The target is a lipocalin-like domain-containing protein from Filimonas: MSVKKRLFTWMGIAAMGSFAFYACSKEEETTNGLEVYSQSVLGRWNVVYQGQFNNTDTTRDTIVGTDADFMDFGKNDTVMSNTILFGEDTSPFTILNVQRFLIGADTVHNASLVSGMLNLYIRQPLTDSTYTQWWVDLKKAD

The starting nanobody, numbered sequentially along its chain: EVQLVESGGGVVQPGGSLRLSCVASRITFPIYFMAWYRQTPGNQRDWLATIFPNGNADYADSVKGRFTVSRDNAKNTVYLQMNSLRPEDTALYYCRDERFNYWGQGTLVTVSS

Predicted starting complex, target first:
């Protein structure tokens, strides 16, 4: 159960903000490449699939997207969405690199952007080797 | 329907190495979060490693430093390099797309002296 709007409270993360920065490897991308990537993200995306899993569980409950499920990355640096990641939400966003976005205060990872298909996910560590992951498969709207 | 076919299993002595392959076919969406699991008789499948599209990977404590997962996106293939194998690594090994609820037949690894 987790169609909740907010990425779960990151207690202490503000005090450890540098840790998230240190845990991320430097991204090897040019400014031109990031700008092209950022332009490719803009616009409306329809949810095809979404889901949540814990890597210690072997069951997957994949959810097929409906016409009401979407993300719309606006040129005003605001994303409107209705997804398993945030529920119904409108937040500022920043594309930090080809692997990470900020949406509101939350770090969202980009697994891939290829041929009008975009996968975004949020991973919440539970232990050193276990985690819960929320993900969406998006297809660019016409 | 996506199909995943594991291969590369076999019999090896302790301390030996094997490289498993997992080929994805009939793809509608790109392979994203691919994982390796293993199973011994009478037990649940255990997670070993996950590889992400950018090549970053996470490992279970039991295999860190001995196993390495990698991918070749052009071939829709994920690999598991297993080094310093131990008898307790004997199992059926499965790859999986973590988004979906299906399993292949697996590939058997036997480590015995």
């Amino acid at each position: 159960m987790s169609v909740k709007k907010r990425l779960f409270t990151w207690m202490g993360i503000a005090a450890m903000g540098s840790f998230a920065f240190y845990a991320c490897s430097k991204e090897e991308e040019t400014t031109n490449g990031l700008e092209v990537y950022s332009q490719s993200v803009l616009g409306r995306w329809n949810v095809v699939y979404q889901g949540q899993f814990n890597n210690t569980d072997t069951t997957r409950d994949t959810i097929v997207g409906t016409d009401a499920d979407f993300m719309d990355f606006g040129k005003n640096d605001t994303v409107m969405s209705n997804t398993i990641l945030f529920g119904e939400d409108t937040s500022p966003f920043t594309i930090l690199n080809v692997q990470r976005f900020l949406i509101g205060a939350d770090t969202v990872h980009n697994a891939s952007l290829v041929s009008g298909m975009l996968n975004l996910y949020i991973r919440q560590p539970l232990t050193d080797s276990t985690y819960t992951q929320w993900w969406v498969d998006l297809k660019k709207a016409d | 329907e996506v199909q995943l076919v594991e291969s590369g299993g076999g019999v090896v002595q302790p301390g030996g190495s094997l490289r498993l392959s997992c080929v994805a076919s009939r793809i509608t969406f790109p392979i994203y979060f691919m994982a390796w699991y293993r199973q011994t008789p009478g037990n649940q499948r255990d997670w070993l490693a996950t590889i992400f599209p950018n090549g970053n990977a996470d490992y279970a404590d039991s295999v860190k430093g001995r196993f390495t997962v990698s991918r070749d996106n052009a071939k829709n293939t994920v690999y598991l390099q297993m080094n310093s194998l131990r008898p307790e690594d004997t199992a059926l090994y499965y790859c999986r797309d973590e988004r979906f609820n299906y399993w292949g037949q697996g590939t058997l690894v036997t480590v015995s002296s």

All structures here, and every gain, loss or lack of change, are estimated by computation rather than measured.

## Round 1: P30D

What does the CDR1 mutation P30D do to the starting binder, our first parent? The modelled interface deteriorates sharply. P30 rests against target M117, whereas aspartate only grazes target V114, and binder F29 loses target V48 and M117. A charge probably suits this nonpolar patch poorly.

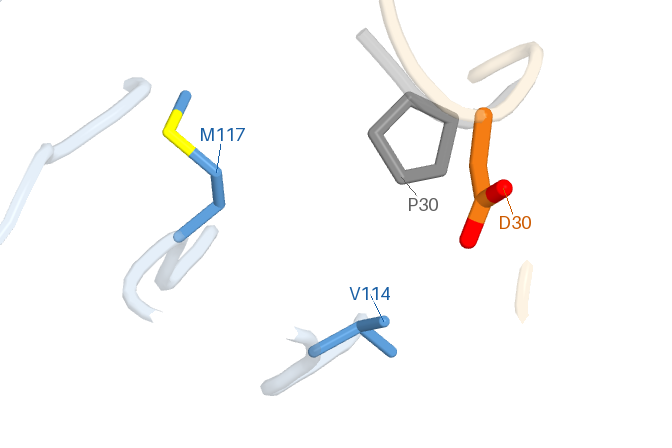
P30D near target V114 and M117, with the old side chain gray, the new orange and target residues blue. In every panel, a dashed line is a polar contact in that particular model; the description keeps to bonds found in a majority of the models.

## Round 2: Y32R, D58E, R99Y

What if each CDR takes one mutation, Y32R, D58E and R99Y? A large deterioration follows, and the pose shifts. The binder's D58 and R99 salt bridges to target R123 and D137 disappear. R32 now pairs with target D137 and Y99 hydrogen-bonds to it, apparently without compensating. No single mutation can be blamed.

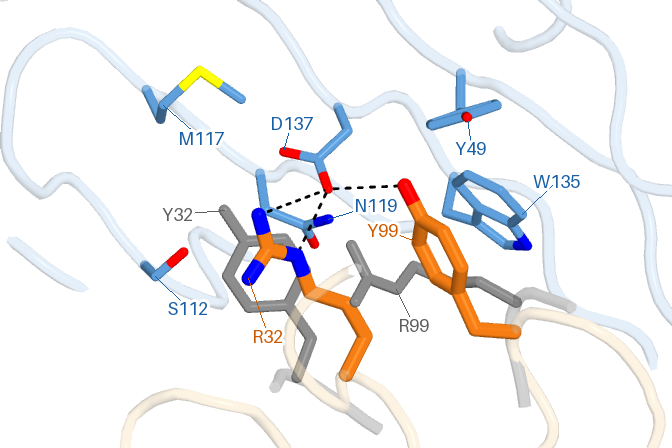
R99Y and Y32R beside target Y49, W135 and D137.

## Round 3: R99L

How does R99L fare alone in CDR3? The modelled interface deteriorates severely, leaving no reliable pose. The parent's arginine lies against target W135 and forms a salt bridge with target D137. Leucine offers hydrocarbon without the charge or reach, which probably matter here.

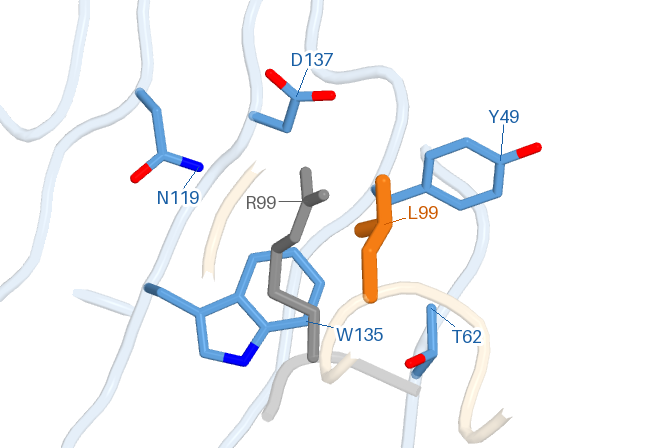
R99L with target T62, W135 and D137.

## Round 4: T50W

What happens when T50W enlarges a CDR2 side chain? The modelled interface improves. Threonine hydrogen-bonds to target Y131, while tryptophan spreads across target F53, N54, N55, Y131 and Q133. Binder F33 also reaches target F53. Broad ring packing seems to outweigh the lost hydrogen bond, and this variant becomes the parent.

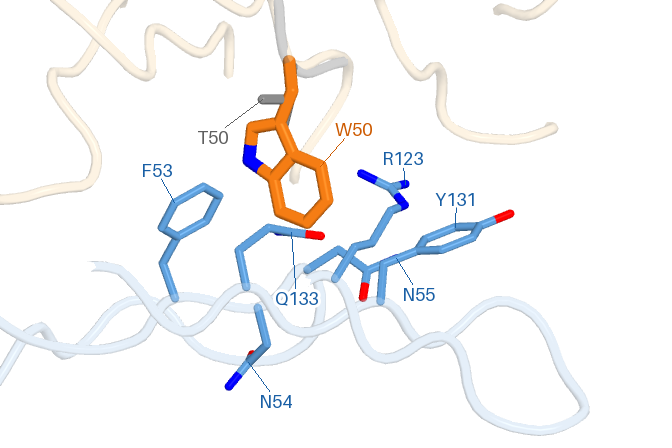
T50W among target F53, N54, N55, Y131 and Q133.

## Round 5: P30D, P53N, N101D

Where do P30D, P53N and N101D, one per CDR, take this parent? Its modelled interface deteriorates greatly, and the binder cannot be placed confidently. The original residues touch target M117, A111 and R60, respectively. Having done harm alone, P30D is the natural suspect.

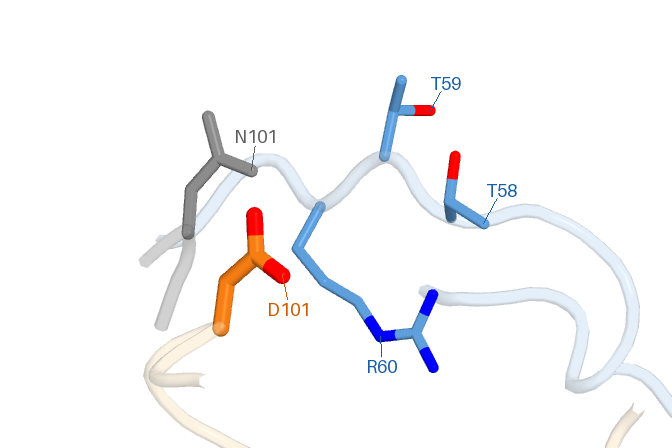
N101D beside target T58, T59 and R60.

## Round 6: P53N, N54D, N101D

And if P53N and N101D come with N54D in CDR2 instead? Now the modelled interface improves, and all three carry forward. Binder N53 hydrogen-bonds to the backbone of target A111, which proline only touched. D54 adds hydrogen bonds to target Y121 and, through its own backbone, target Q99. D101 stays against target R60. The added polar bonds plausibly help, though no mutation is isolated.

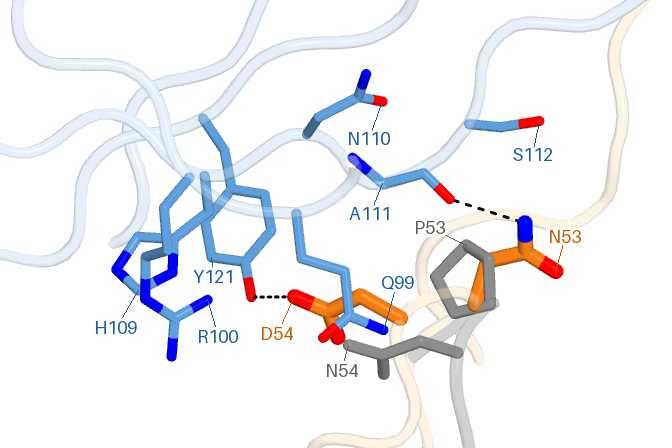
N54D and P53N near target Q99, A111 and Y121.

## Round 7: F29L, W50Y, R96D

What comes of combining F29L, W50Y and R96D across the CDRs? The modelled interface deteriorates steeply as the pose shifts. L29 trades target V48, M117 and D137 for Y49. Y50 meets target R123 but keeps only Y131 of tryptophan's partners. D96 replaces a like-charge approach to target R60 with a salt bridge, yet the lost packing seems to count for more.

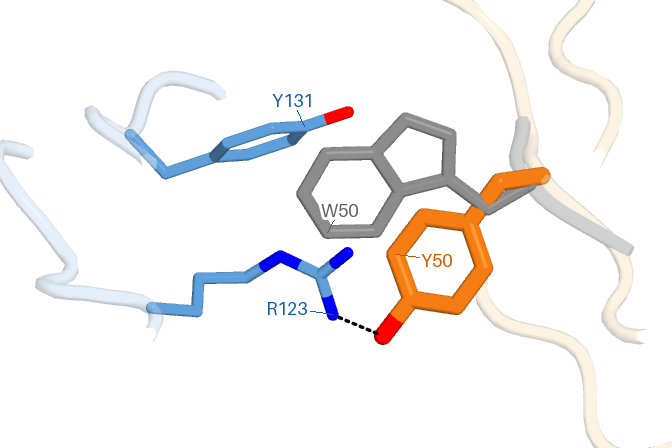
W50Y near target R123 and Y131, with the old binder laid onto the new pose.

## Round 8: I31L, Y32P

How does the binder respond to I31L and Y32P in CDR1? Its modelled interface improves, and both mutations join the parent. Residue 31 has no steady target contact either way. P32 keeps target N119 but gives up tyrosine's contacts with A111, S112 and D137, while binder P30 gains target S112 and V114. Proline may settle the loop, but the contacts alone do not explain the gain.

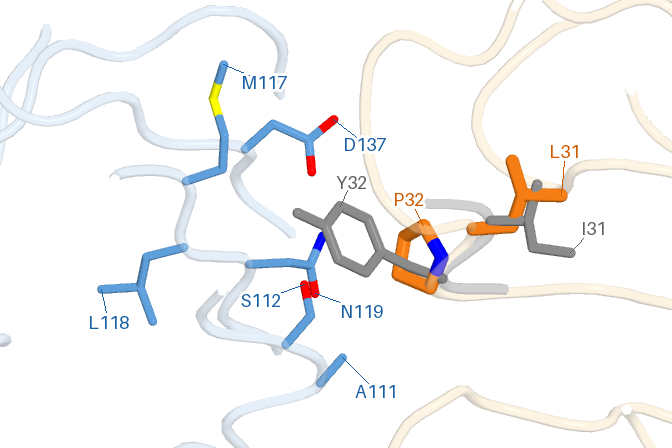
Y32P and I31L near target S112, N119 and D137.

## Round 9: P32V, F100N

What should we expect from P32V in CDR1 with F100N in CDR3? The modelled interface deteriorates badly, with no dependable pose. In the parent, P32 touches target N119 and F100 leans on target Y49 and T62. Losing proline's rigidity, the aromatic ring or both could be responsible.

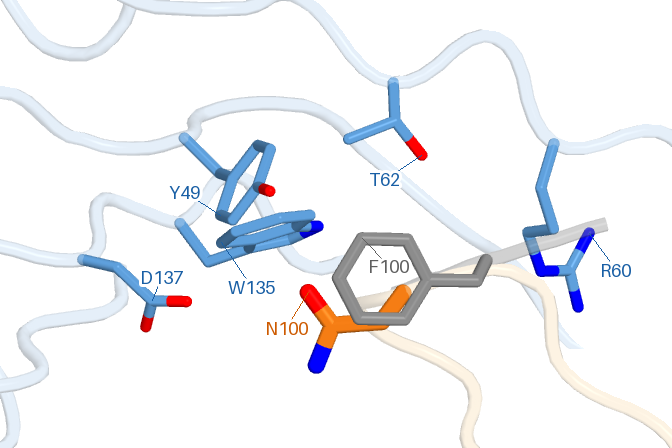
F100N, laid onto the parent's pose, near target Y49 and T62.

## Round 10: F33V, F52Y

Suppose two phenylalanines change, through F33V in CDR1 and F52Y in CDR2? The deterioration is large, and the binder shifts. Both original rings contact target F53 and Y121. V33 instead touches target A111, and Y52 merely brushes target Q99 and N110. Binder D54 also loses its hydrogen bonds, suggesting that the aromatic cluster positions its neighbours.

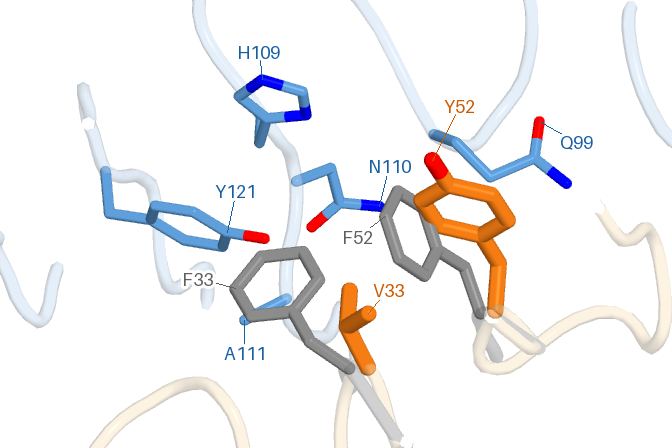
F52Y and F33V near target Q99, N110 and A111, with the old binder laid onto the new pose.

## Round 11: N56I, D58N, F100L

What follows from N56I and D58N in CDR2, plus F100L in CDR3? The modelled interface deteriorates drastically, and placement becomes uncertain. Isoleucine cannot supply N56's hydrogen bond to target Y121, asparagine lacks the charge that pairs with target R123, and leucine offers target Y49 no ring. Any of these may contribute.

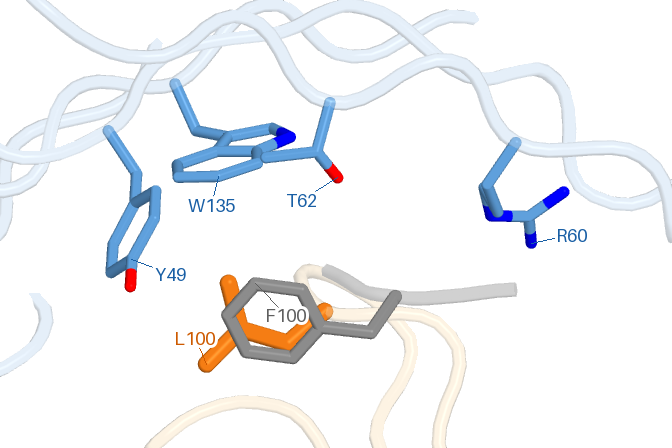
F100L with target Y49, R60, T62 and W135.

## Round 12: P32H, F33M, F100R

How about P32H and F33M in CDR1, with F100R in CDR3? The modelled interface deteriorates heavily, and the binder adopts a different pose. The three positions leave partners including target N119, W135 and Y49 for target L85, F86 and D106. New hydrogen bonds form there, but apparently cannot replace the original aromatic packing.

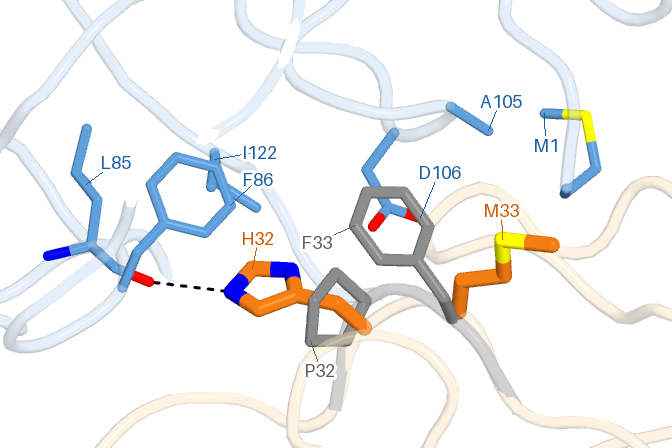
F33M and P32H near target L85, F86 and D106, with the old binder laid onto the new pose.

## Round 13: F33R, R96K

What do F33R in CDR1 and R96K in CDR3 bring? They bring a severe deterioration, without a trustworthy pose. The parent's F33 sits among target F53, N119, Y121 and W135, and R96 hydrogen-bonds to the backbone of target T58. A charge in that largely aromatic site may be costly, though lysine's share is unknown.

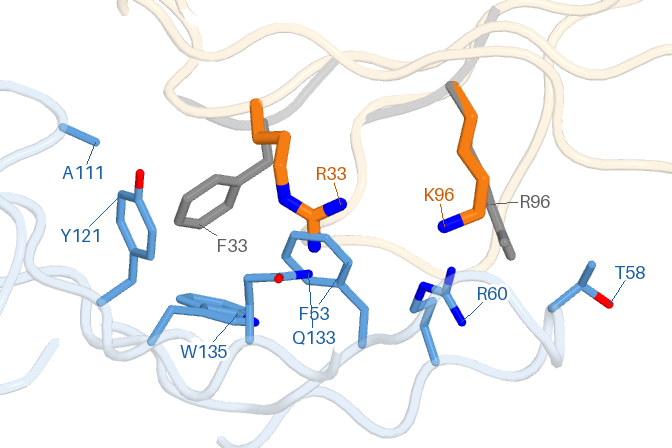
F33R and R96K, laid onto the parent's pose, near target F53, T58, Y121 and W135.

## Round 14: F52W

What does a larger CDR2 ring do, as in F52W? The modelled interface deteriorates, though less drastically. Tryptophan keeps target F53, Y121 and Q133, but binder D54 loses its contact with target A111 and its hydrogen bonds to target Q99 and Y121. The extra bulk probably disturbs the loop.

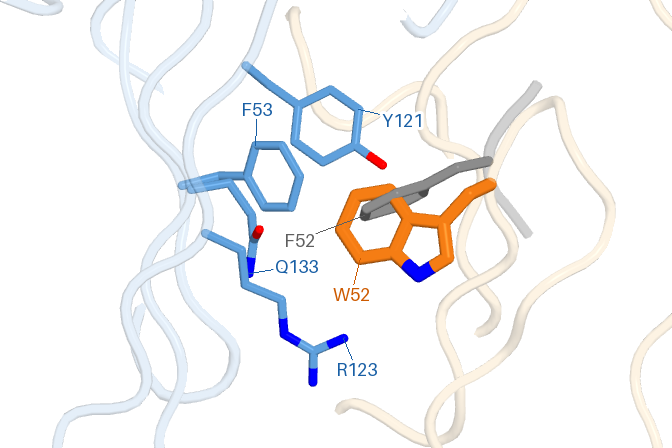
F52W among target F53, Y121, R123 and Q133.

## Round 15: E98L

What if E98L makes a CDR3 position nonpolar? The modelled interface deteriorates sharply, and no clear pose emerges. The parent's E98 touches target F53 and holds target R60 through a backbone hydrogen bond and a salt bridge. Its charge may also offset the repulsion between binder R96 and that arginine, which leucine cannot do.

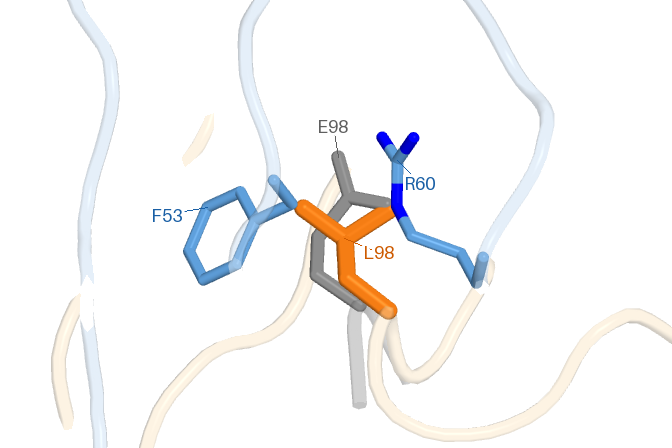
E98L, laid onto the parent's pose, beside target F53 and R60.

## Round 16: W50F, R96K, R99N

How does W50F in CDR2 fare with R96K and R99N in CDR3? The modelled interface deteriorates greatly, leaving the pose unresolved. Phenylalanine offers less surface than tryptophan, lysine may miss the backbone of target T58, and asparagine cannot form a salt bridge with target D137. Their effects cannot be separated.

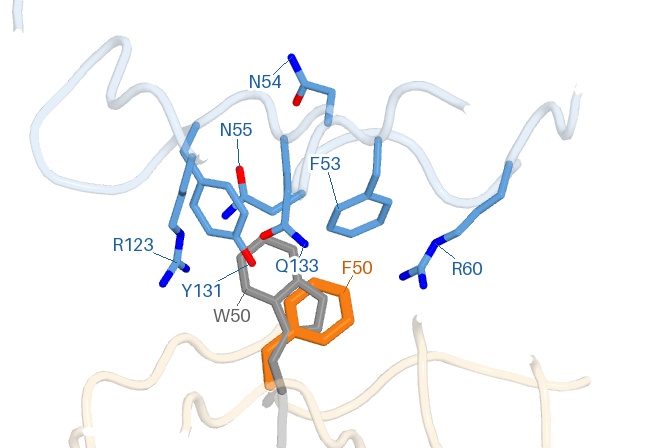
W50F among target F53, N55, Y131 and Q133.

## What the target wants

The best design comes from round 8. It carries I31L, Y32P, T50W, P53N, N54D and N101D, and its confidently modelled interface improves greatly on the start: EVQLVESGGGVVQPGGSLRLSCVASRITFPLPFMAWYRQTPGNQRDWLAWIFNDGNADYADSVKGRFTVSRDNAKNTVYLQMNSLRPEDTALYYCRDERFDYWGQGTLVTVSS

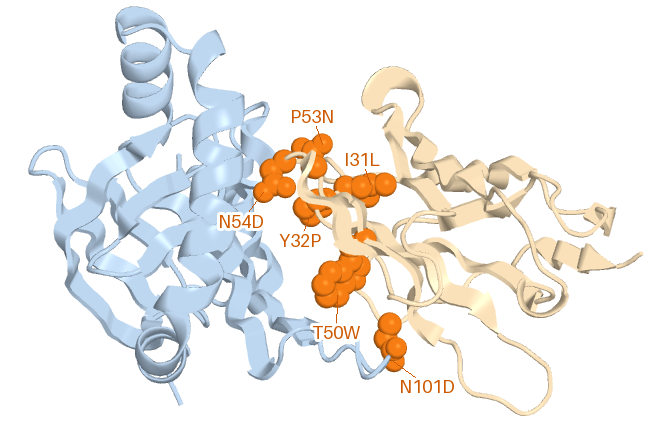
The final complex, with the target pale blue, the binder pale orange and the mutated side chains as orange spheres.

The predictions favor aromatic packing on the target's strands: binder phenylalanines at 33 and 52 against target F53 and Y121, tryptophan at 50 across target F53 and Y131, and phenylalanine at 100 against target Y49. Around these they favor complementary charges, with binder D58, E98 and R99 meeting target R123, R60 and D137, respectively. They also favor hydrogen-bonding side chains at binder 53 and 54 and prolines at 30 and 32. Only positions 30, 50, 52, 98 and 99 are tested alone, so the rest is less certain.

The predictions disfavor aspartate at binder 30, leucine at 98 or 99, tryptophan at 52, and combinations that replace F33 or F100. Extra bulk appears useful where it adds packing without disturbing the hydrogen bonds of neighbouring residues.